Substitutions in a minibinder against a Flavobacterium DUF3244 protein

The target is a DUF3244 domain-containing protein from Flavobacterium.

Target sequence: MNKKSLSLLLIIFCFITGFTHAQQLEERRVKIEITLIEGNKSITAVARTVAFSFTRPTAIADGPQKNYYLSIDFEKLDVNLLRAFARNKNGIDGQLTMVDLNGKTPSRKYEFKAATLDALSDQLNGDYSSTYFSLNCASLIIDGVTIE

Starting binder: SLKEARLRRADEVEEFLEEIEREFEEFVRQAKAIIAELGSEEAEEALKEIMRDFQSAMWFAKDALRHYRREINQ

Structure prediction before any mutation:
Amino acid sequence: MNKKSLSLLLIIFCFITGFTHAQQLEERRVKIEITLIEGNKSITAVARTVAFSFTRPTAIADGPQKNYYLSIDFEKLDVNLLRAFARNKNGIDGQLTMVDLNGKTPSRKYEFKAATLDALSDQLNGDYSSTYFSLNCASLIIDGVTIE
Amino acid sequence: SLKEARLRRADEVEEFLEEIEREFEEFVRQAKAIIAELGSEEAEEALKEIMRDFQSAMWFAKDALRHYRREINQ
């Protein structure tokens, strides 16, 4: 594989992805909301995208070593959300919901406990603004199913 | 060892991601020049969305790689 062939493939993929994405922008299909629960208060923010992942640790005894990661992309930094994580360094409970506004795919609900802000990236430039959170959760329930 | 092999693989993946990033930056420069000649506001907004989506995917991939390395080193 040479660099010119790889570059051409990347350009073709980006045009295809961008053209398809541009057509779908006129009809946003999915609403993603995260809600943090702090005592009797709640803090809600709208997210742009989310990815969930975990890998079970090898042969680890019971304990706080279970790591469930939610990676979240926001269009801009929500100061109230950031403040809540700053006040709750040991973790905060909450949920993330994803709803297909057209009703074509099932909704998804993630309920998490003791989530900490594992990574933060805030990107501001002349072309776009994005804020990325990586949450490390002690436990996770997906659509009513406890993940253990 | 298996641990060293997995860490080397993770380094190879990260190097590949960085190469893709560099090529995408070149694509953006070329696309901006074409869009400027066309004067299309719709194409300009589409490019900004492509840039945001690419950066998001790149960040998610690097974040997953960071978690993978952490688990190897435990």

All structures and binding effects here are computed, not measured, so they may be mistaken.

Step 1. With D53T, H67I, R70I and E71Q, the binder scores far above the starting design and becomes the template. Binder position 53 trades a salt bridge with target Arg48 for packing against Phe19 and Gln23, on a target helix. Ile67 still rests on target Tyr69 but lacks the histidine's hydrogen bond to target Ser134, which binder Arg66 now engages. Ile70 gives up a salt bridge to target Asp118, while Gln71 hydrogen bonds to target Thr55, which the glutamate only grazed. The pose also shifts, so the gain cannot be assigned to any one substitution.

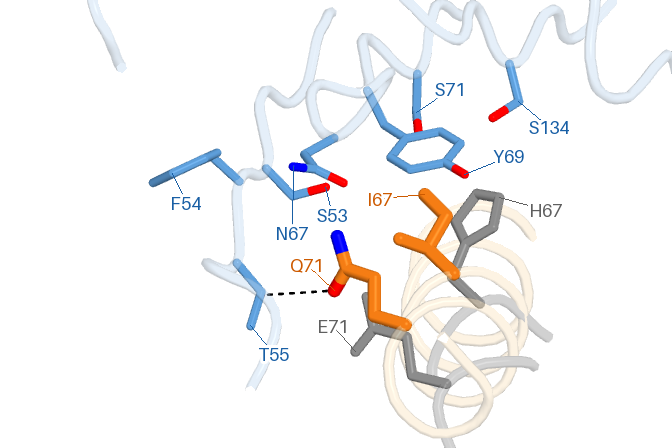
E71Q and H67I near target Thr55, Tyr69 and Ser134, with old side chains in gray, new ones in orange and target residues in blue. Here and below, any dashes link polar atoms that lie close in one sampled model; some don't hold up in repeat predictions, and the text doesn't count them.

Step 2. L38F, R52K, T53I and F60Y together are predicted to bind worse than the template. Lys52 keeps the arginine's contact with target Tyr128 but loses its salt bridge to target Glu27. Ile53 holds target Phe19 and lets go of Gln23. Tyr60 adds hydrogen bonds to target Thr49, yet no longer packs against Ile72. Binder position 38, in the first helix, has no lasting target contact either way. The new hydrogen bonds apparently cannot make up for what is lost.

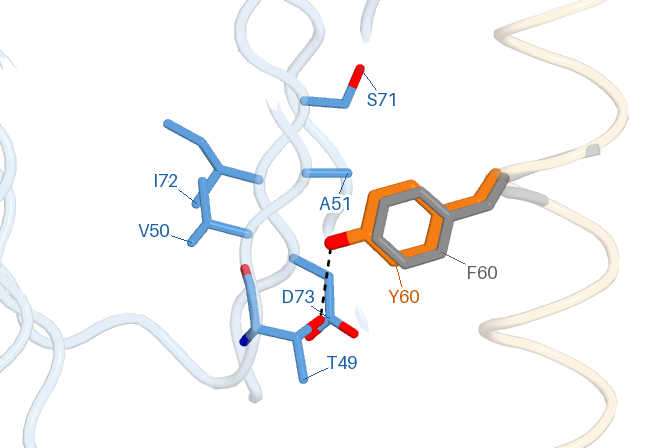
F60Y beside target Thr49, Ala51, Ile72 and Asp73, with the old binder overlaid on the new pose.

Step 3. After I35M, I50V, F60N and Q71L, predicted binding is far weaker. No reliable complex emerges, so only the old contacts offer clues. Binder Phe60 covers target strand residues Thr49, Ala51, Ser71, Ile72 and Asp73, a surface that a small, polar asparagine would struggle to fill. Leucine cannot reproduce the hydrogen bond from binder Gln71 to target Thr55, and valine shortens binder Ile50, which touches target Phe15. Binder Ile35 makes no regular contact.

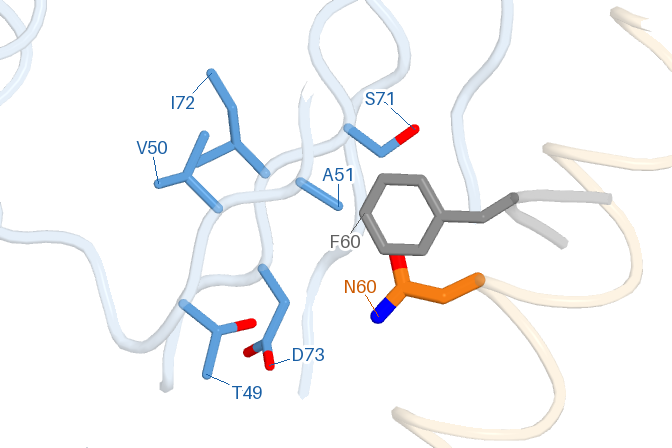
F60N with target Thr49, Ala51, Ser71 and Asp73.

Step 4. T53D and Q71E restore two starting residues, and the result scores below the template. Asp53 loses the threonine's packing against target Phe19 and Gln23 without recovering the original salt bridge. Glu71 still hydrogen bonds to target Thr55 but no longer packs against it. This suggests that at least one of these positions is better left neutral, and contributed to the gain in step 1.

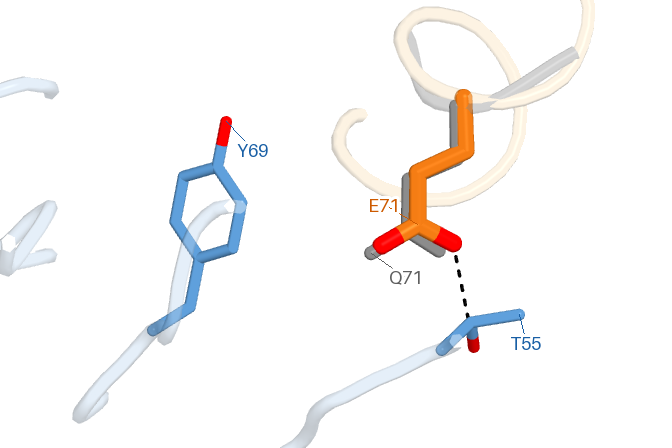
Q71E near target Thr55 and Tyr69, with the old binder superimposed on the new pose.

Step 5. The pair S56N and I67Y is predicted to bind far worse. The binder cannot be placed with confidence. In the template, binder Ser56 hydrogen bonds to target Asp73 and makes a backbone hydrogen bond with target Tyr132, while binder Ile67 lies against target Tyr69. Both replacements are larger, so crowding is plausible at either site.

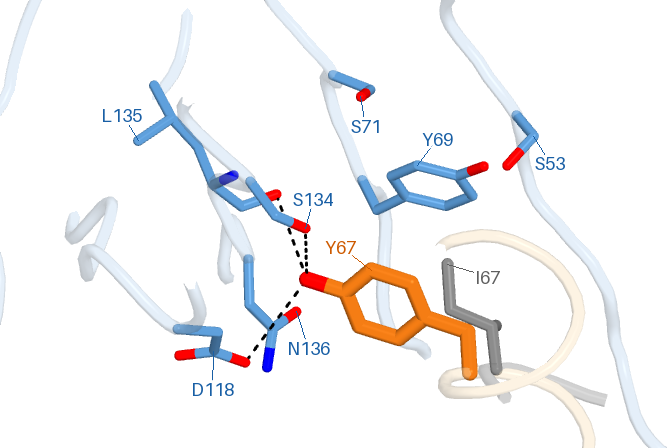
I67Y with target Tyr69, Ser71 and Ser134.

Step 6. Q55N with I67H scores far below the template. Asn55 keeps the packing against target Tyr128 and adds a hydrogen bond to it. His67 stays on target Tyr69 and regains its hydrogen bond to Ser134, and binder Ser56 picks up packing against target Tyr132. These contacts do not explain the drop, but they show that extra hydrogen bonds are no guarantee of a better prediction.

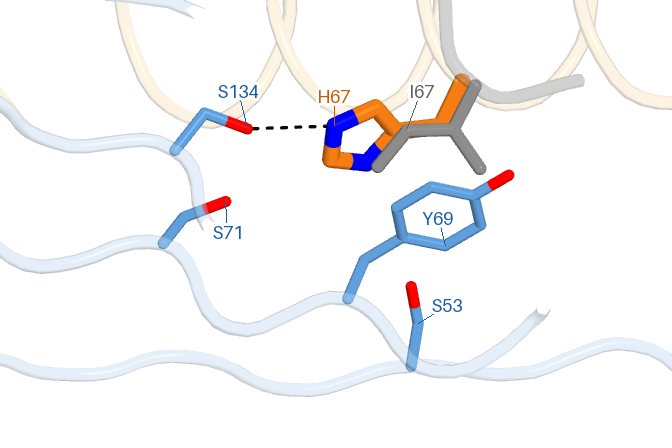
I67H beside target Tyr69 and Ser134.

Step 7. For I34A, A46L, F60M and I67R, predicted binding is much weaker. The model settles on no dependable pose. Methionine is hydrophobic but lacks the flat ring that binder Phe60 lays across the target's strands, and arginine puts a charge where binder Ile67 meets target Tyr69. Binder positions 34 and 46 have no consistent target contact in the template, though changes there could affect the binder's own fold.

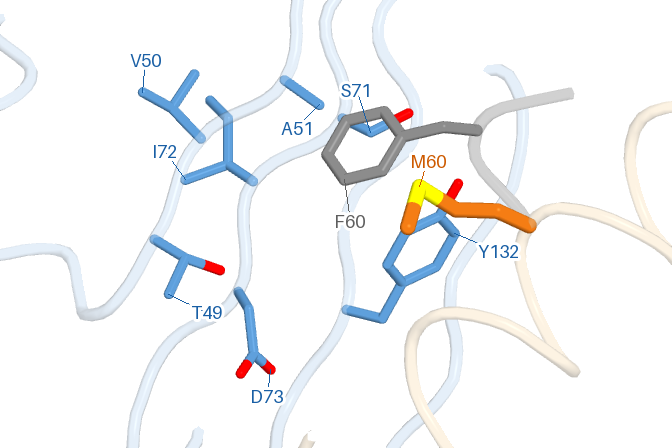
F60M with target Thr49, Ala51, Ser71 and Asp73.

Step 8. Combining W59F and F60M gives a design that scores far below the template. Its placement is uncertain. Binder Trp59 normally spans target Ser71, Ser121, Tyr132, Phe133 and Ser134, right beside the patch covered by binder Phe60. Shrinking one ring system and removing the other probably takes too much surface from the middle of the interface, although the two effects cannot be separated.

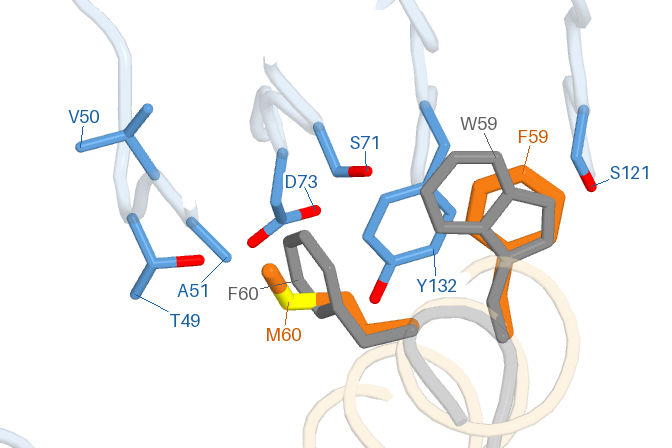
W59F and F60M near target Ala51, Ser71, Ser121 and Tyr132.

Step 9. With T53D and D63F, the binder is predicted to bind much worse. There is no trustworthy pose to inspect. Binder Asp63 hydrogen bonds to target Ser71 and Ser134, and phenylalanine would put a bulky ring against those hydroxyls with no way to replace the bonds. That is a likely cost, but T53D, also present in step 4, may share the blame.

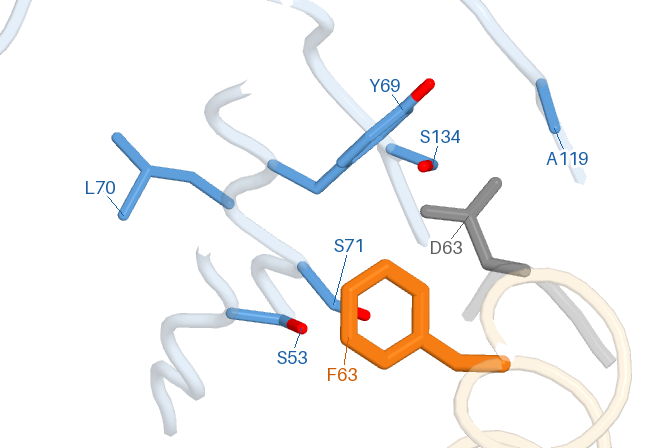
D63F with target Tyr69, Ser71 and Ser134.

Step 10. L7E alone scores below the template. Binder position 7 is in the first helix, and neither residue stays in touch with the target, though the pose shifts. Contacts do not account for this result; an indirect effect on the binder's helices is possible.

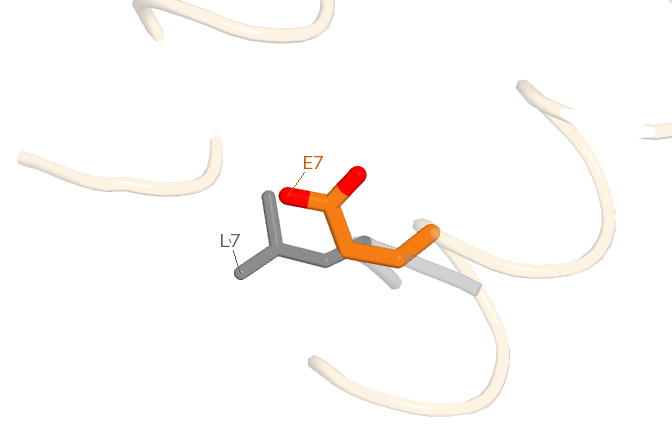
L7E, with no target residue close enough to be drawn.

Step 11. Predicted binding is far weaker with W59K. Lys59 still reaches target Ser121 and Tyr132 and adds hydrogen bonds to Ser130, but it loses the tryptophan's contact with target Ser71, Phe133 and Ser134. Binder Phe60 and Asp63 gain contacts with target Tyr132, without rescuing the design. Here position 59 is isolated, and the inference is that a broad ring suits this strand surface much better than a thin, charged chain.

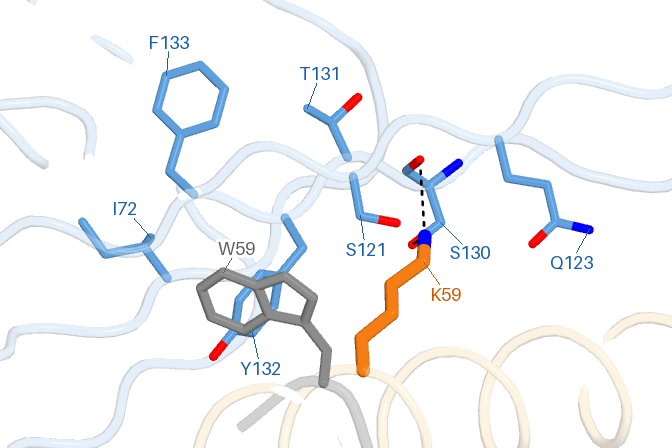
W59K beside target Ser121, Ser130, Tyr132 and Phe133.

Step 12. L47K plus F60R is predicted to bind far worse than the template. No convincing complex forms. Arginine might in principle pair with target Asp73, but it replaces the binder's Phe60 ring with a charge over target Ala51 and Ile72. Binder Leu47 has no persistent target contact, so a lysine there may act through the fold. Every design that replaces Phe60 has scored lower, though always with other substitutions present.

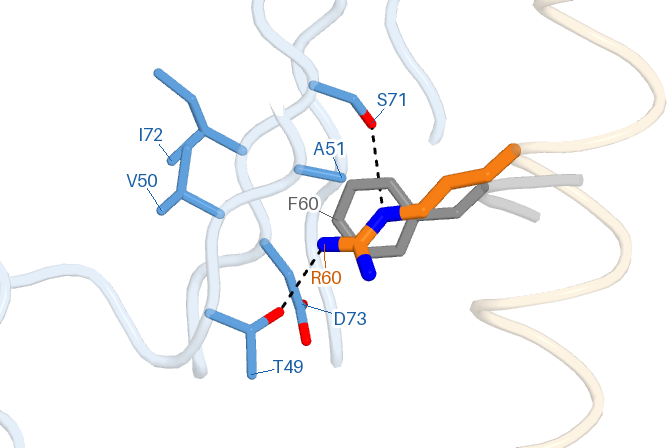
F60R with target Ala51, Ile72 and Asp73.

Step 13. E49L and R66N together score far below the template. The binding pose is unresolved. Binder Glu49 only brushes target Thr20, whereas binder Arg66 forms a salt bridge with target Asp118 and a hydrogen bond with Ser134. Asparagine has neither the charge nor the reach of arginine, making position 66 the more obvious suspect.

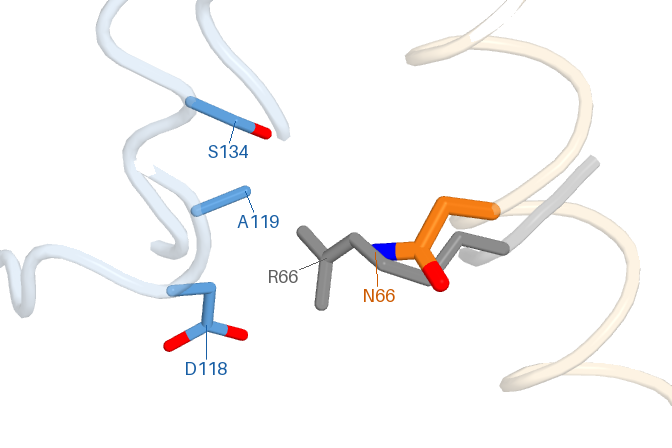
R66N near target Asp118, Ala119 and Ser134.

Step 14. The single substitution K48N leaves predicted binding weaker. Binder position 48 packs against Asp127, in a target loop, both before and after. Elsewhere, binder Gln55 gains a hydrogen bond to target Tyr128, and binder Gln71 loses its bond to target Thr55. Removing a positive charge beside the aspartate could be the cost, even though the lysine forms no salt bridge with it.

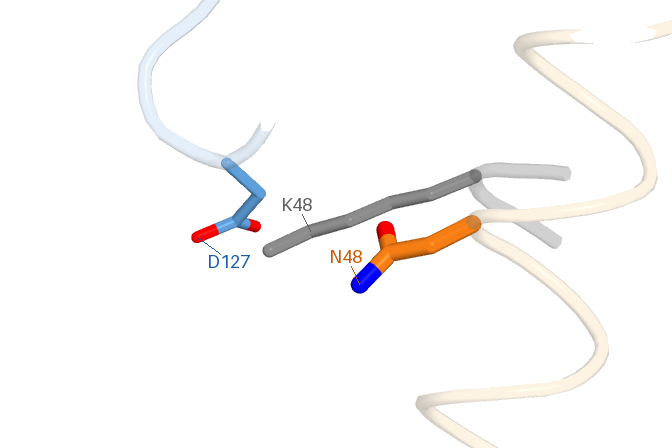
K48N next to target Asp127.

Step 15. With M51T and R66L, the design is predicted to bind far worse. It finds no well-defined position on the target. Binder Met51 only skims target Asp127 and Tyr128, so little direct contact is at stake there. Leu66 can make neither the salt bridge to target Asp118 nor the hydrogen bond to Ser134. Alongside step 13, this points toward keeping Arg66, although neither step changes it alone.

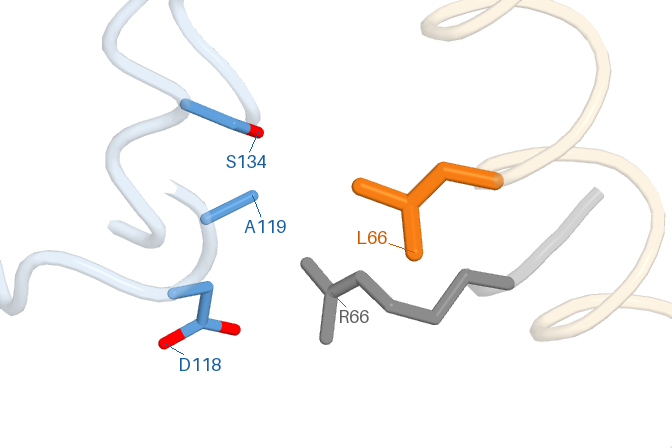
R66L near target Asp118, Ala119 and Ser134.

Step 16. A46E with I50M scores above the template and replaces it. Where the isoleucine touched target Phe15, Met50 lies against Phe13, Ile16 and Thr17 on the same target helix. Glu46 makes light contact with target His21. Binder Phe27 also gains packing against target Leu9, and binder Glu49 a hydrogen bond to target Gln24. The longer, flexible methionine may seat this largely hydrophobic helix better, but the credit belongs to the pair.

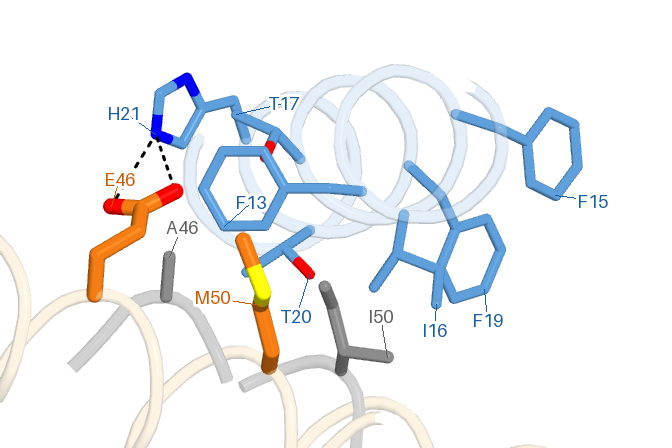
I50M and A46E along target Phe13, Ile16, Thr17 and His21.

Step 17. Adding M51R makes predicted binding stronger, and this design becomes the template. The methionine had only a glancing contact with target Tyr128. Arg51 packs against both target Asp127 and Tyr128 and forms a salt bridge with the aspartate, while binder Gln55 regains packing on the tyrosine. Arginine seems to suit this loop by offering both a long chain and a complementary charge, which agrees with step 14.

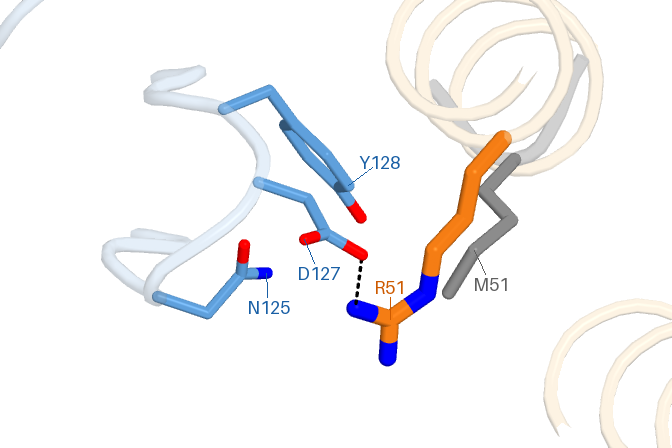
M51R beside target Asn125, Asp127 and Tyr128.

The best design overall carries A46E, I50M, M51R, D53T, H67I, R70I and E71Q. It scores far above the start and has a confidently predicted interface.

Final binder: SLKEARLRRADEVEEFLEEIEREFEEFVRQAKAIIAELGSEEAEEELKEMRRTFQSAMWFAKDALRIYRIQINQ

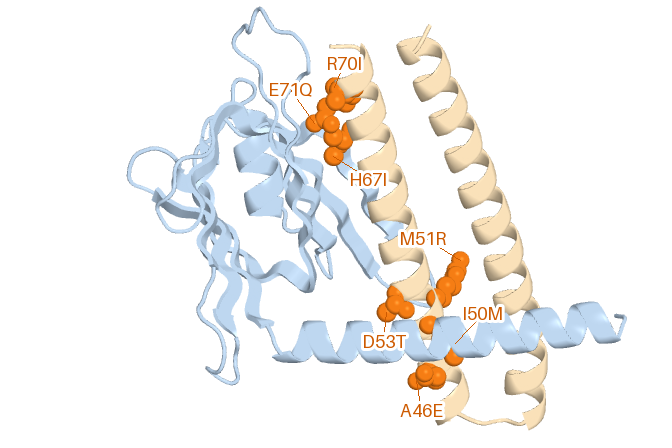
The final complex, with the target in pale blue, the binder in pale orange and side chains that differ from the start as orange spheres.

For this target, the predictions favor a binder whose second helix lays large aromatic side chains across the target's strands: Trp59 over target Ser121, Tyr132 and Ser134, and Phe60 over target Ala51, Ser71 and Ile72. Around them, they favor keeping the binder's polar partners, with a small Ser56 for target Asp73, Asp63 for target Ser71 and Ser134, and Arg66 for target Asp118. Further along, neutral Ile67 and Gln71 meet target Tyr69 and Thr55.

The predictions also favor positive charge near target Asp127, supplied by binder Lys32, Lys48 and Arg51, with binder Arg52 pairing with target Glu27. The target's N-terminal helix takes hydrophobic side chains, namely binder Phe24, Phe27 and Met50, with a neutral Thr53 nearby. Single substitutions give the firmest support to Trp59, Lys48 and Arg51, and warn that even the remote Leu7 matters; the other preferences rest on contacts and grouped changes. Avoid giving up aromatic coverage for extra hydrogen bonds, crowding the small polar positions, or removing positive charges that face the target's aspartates.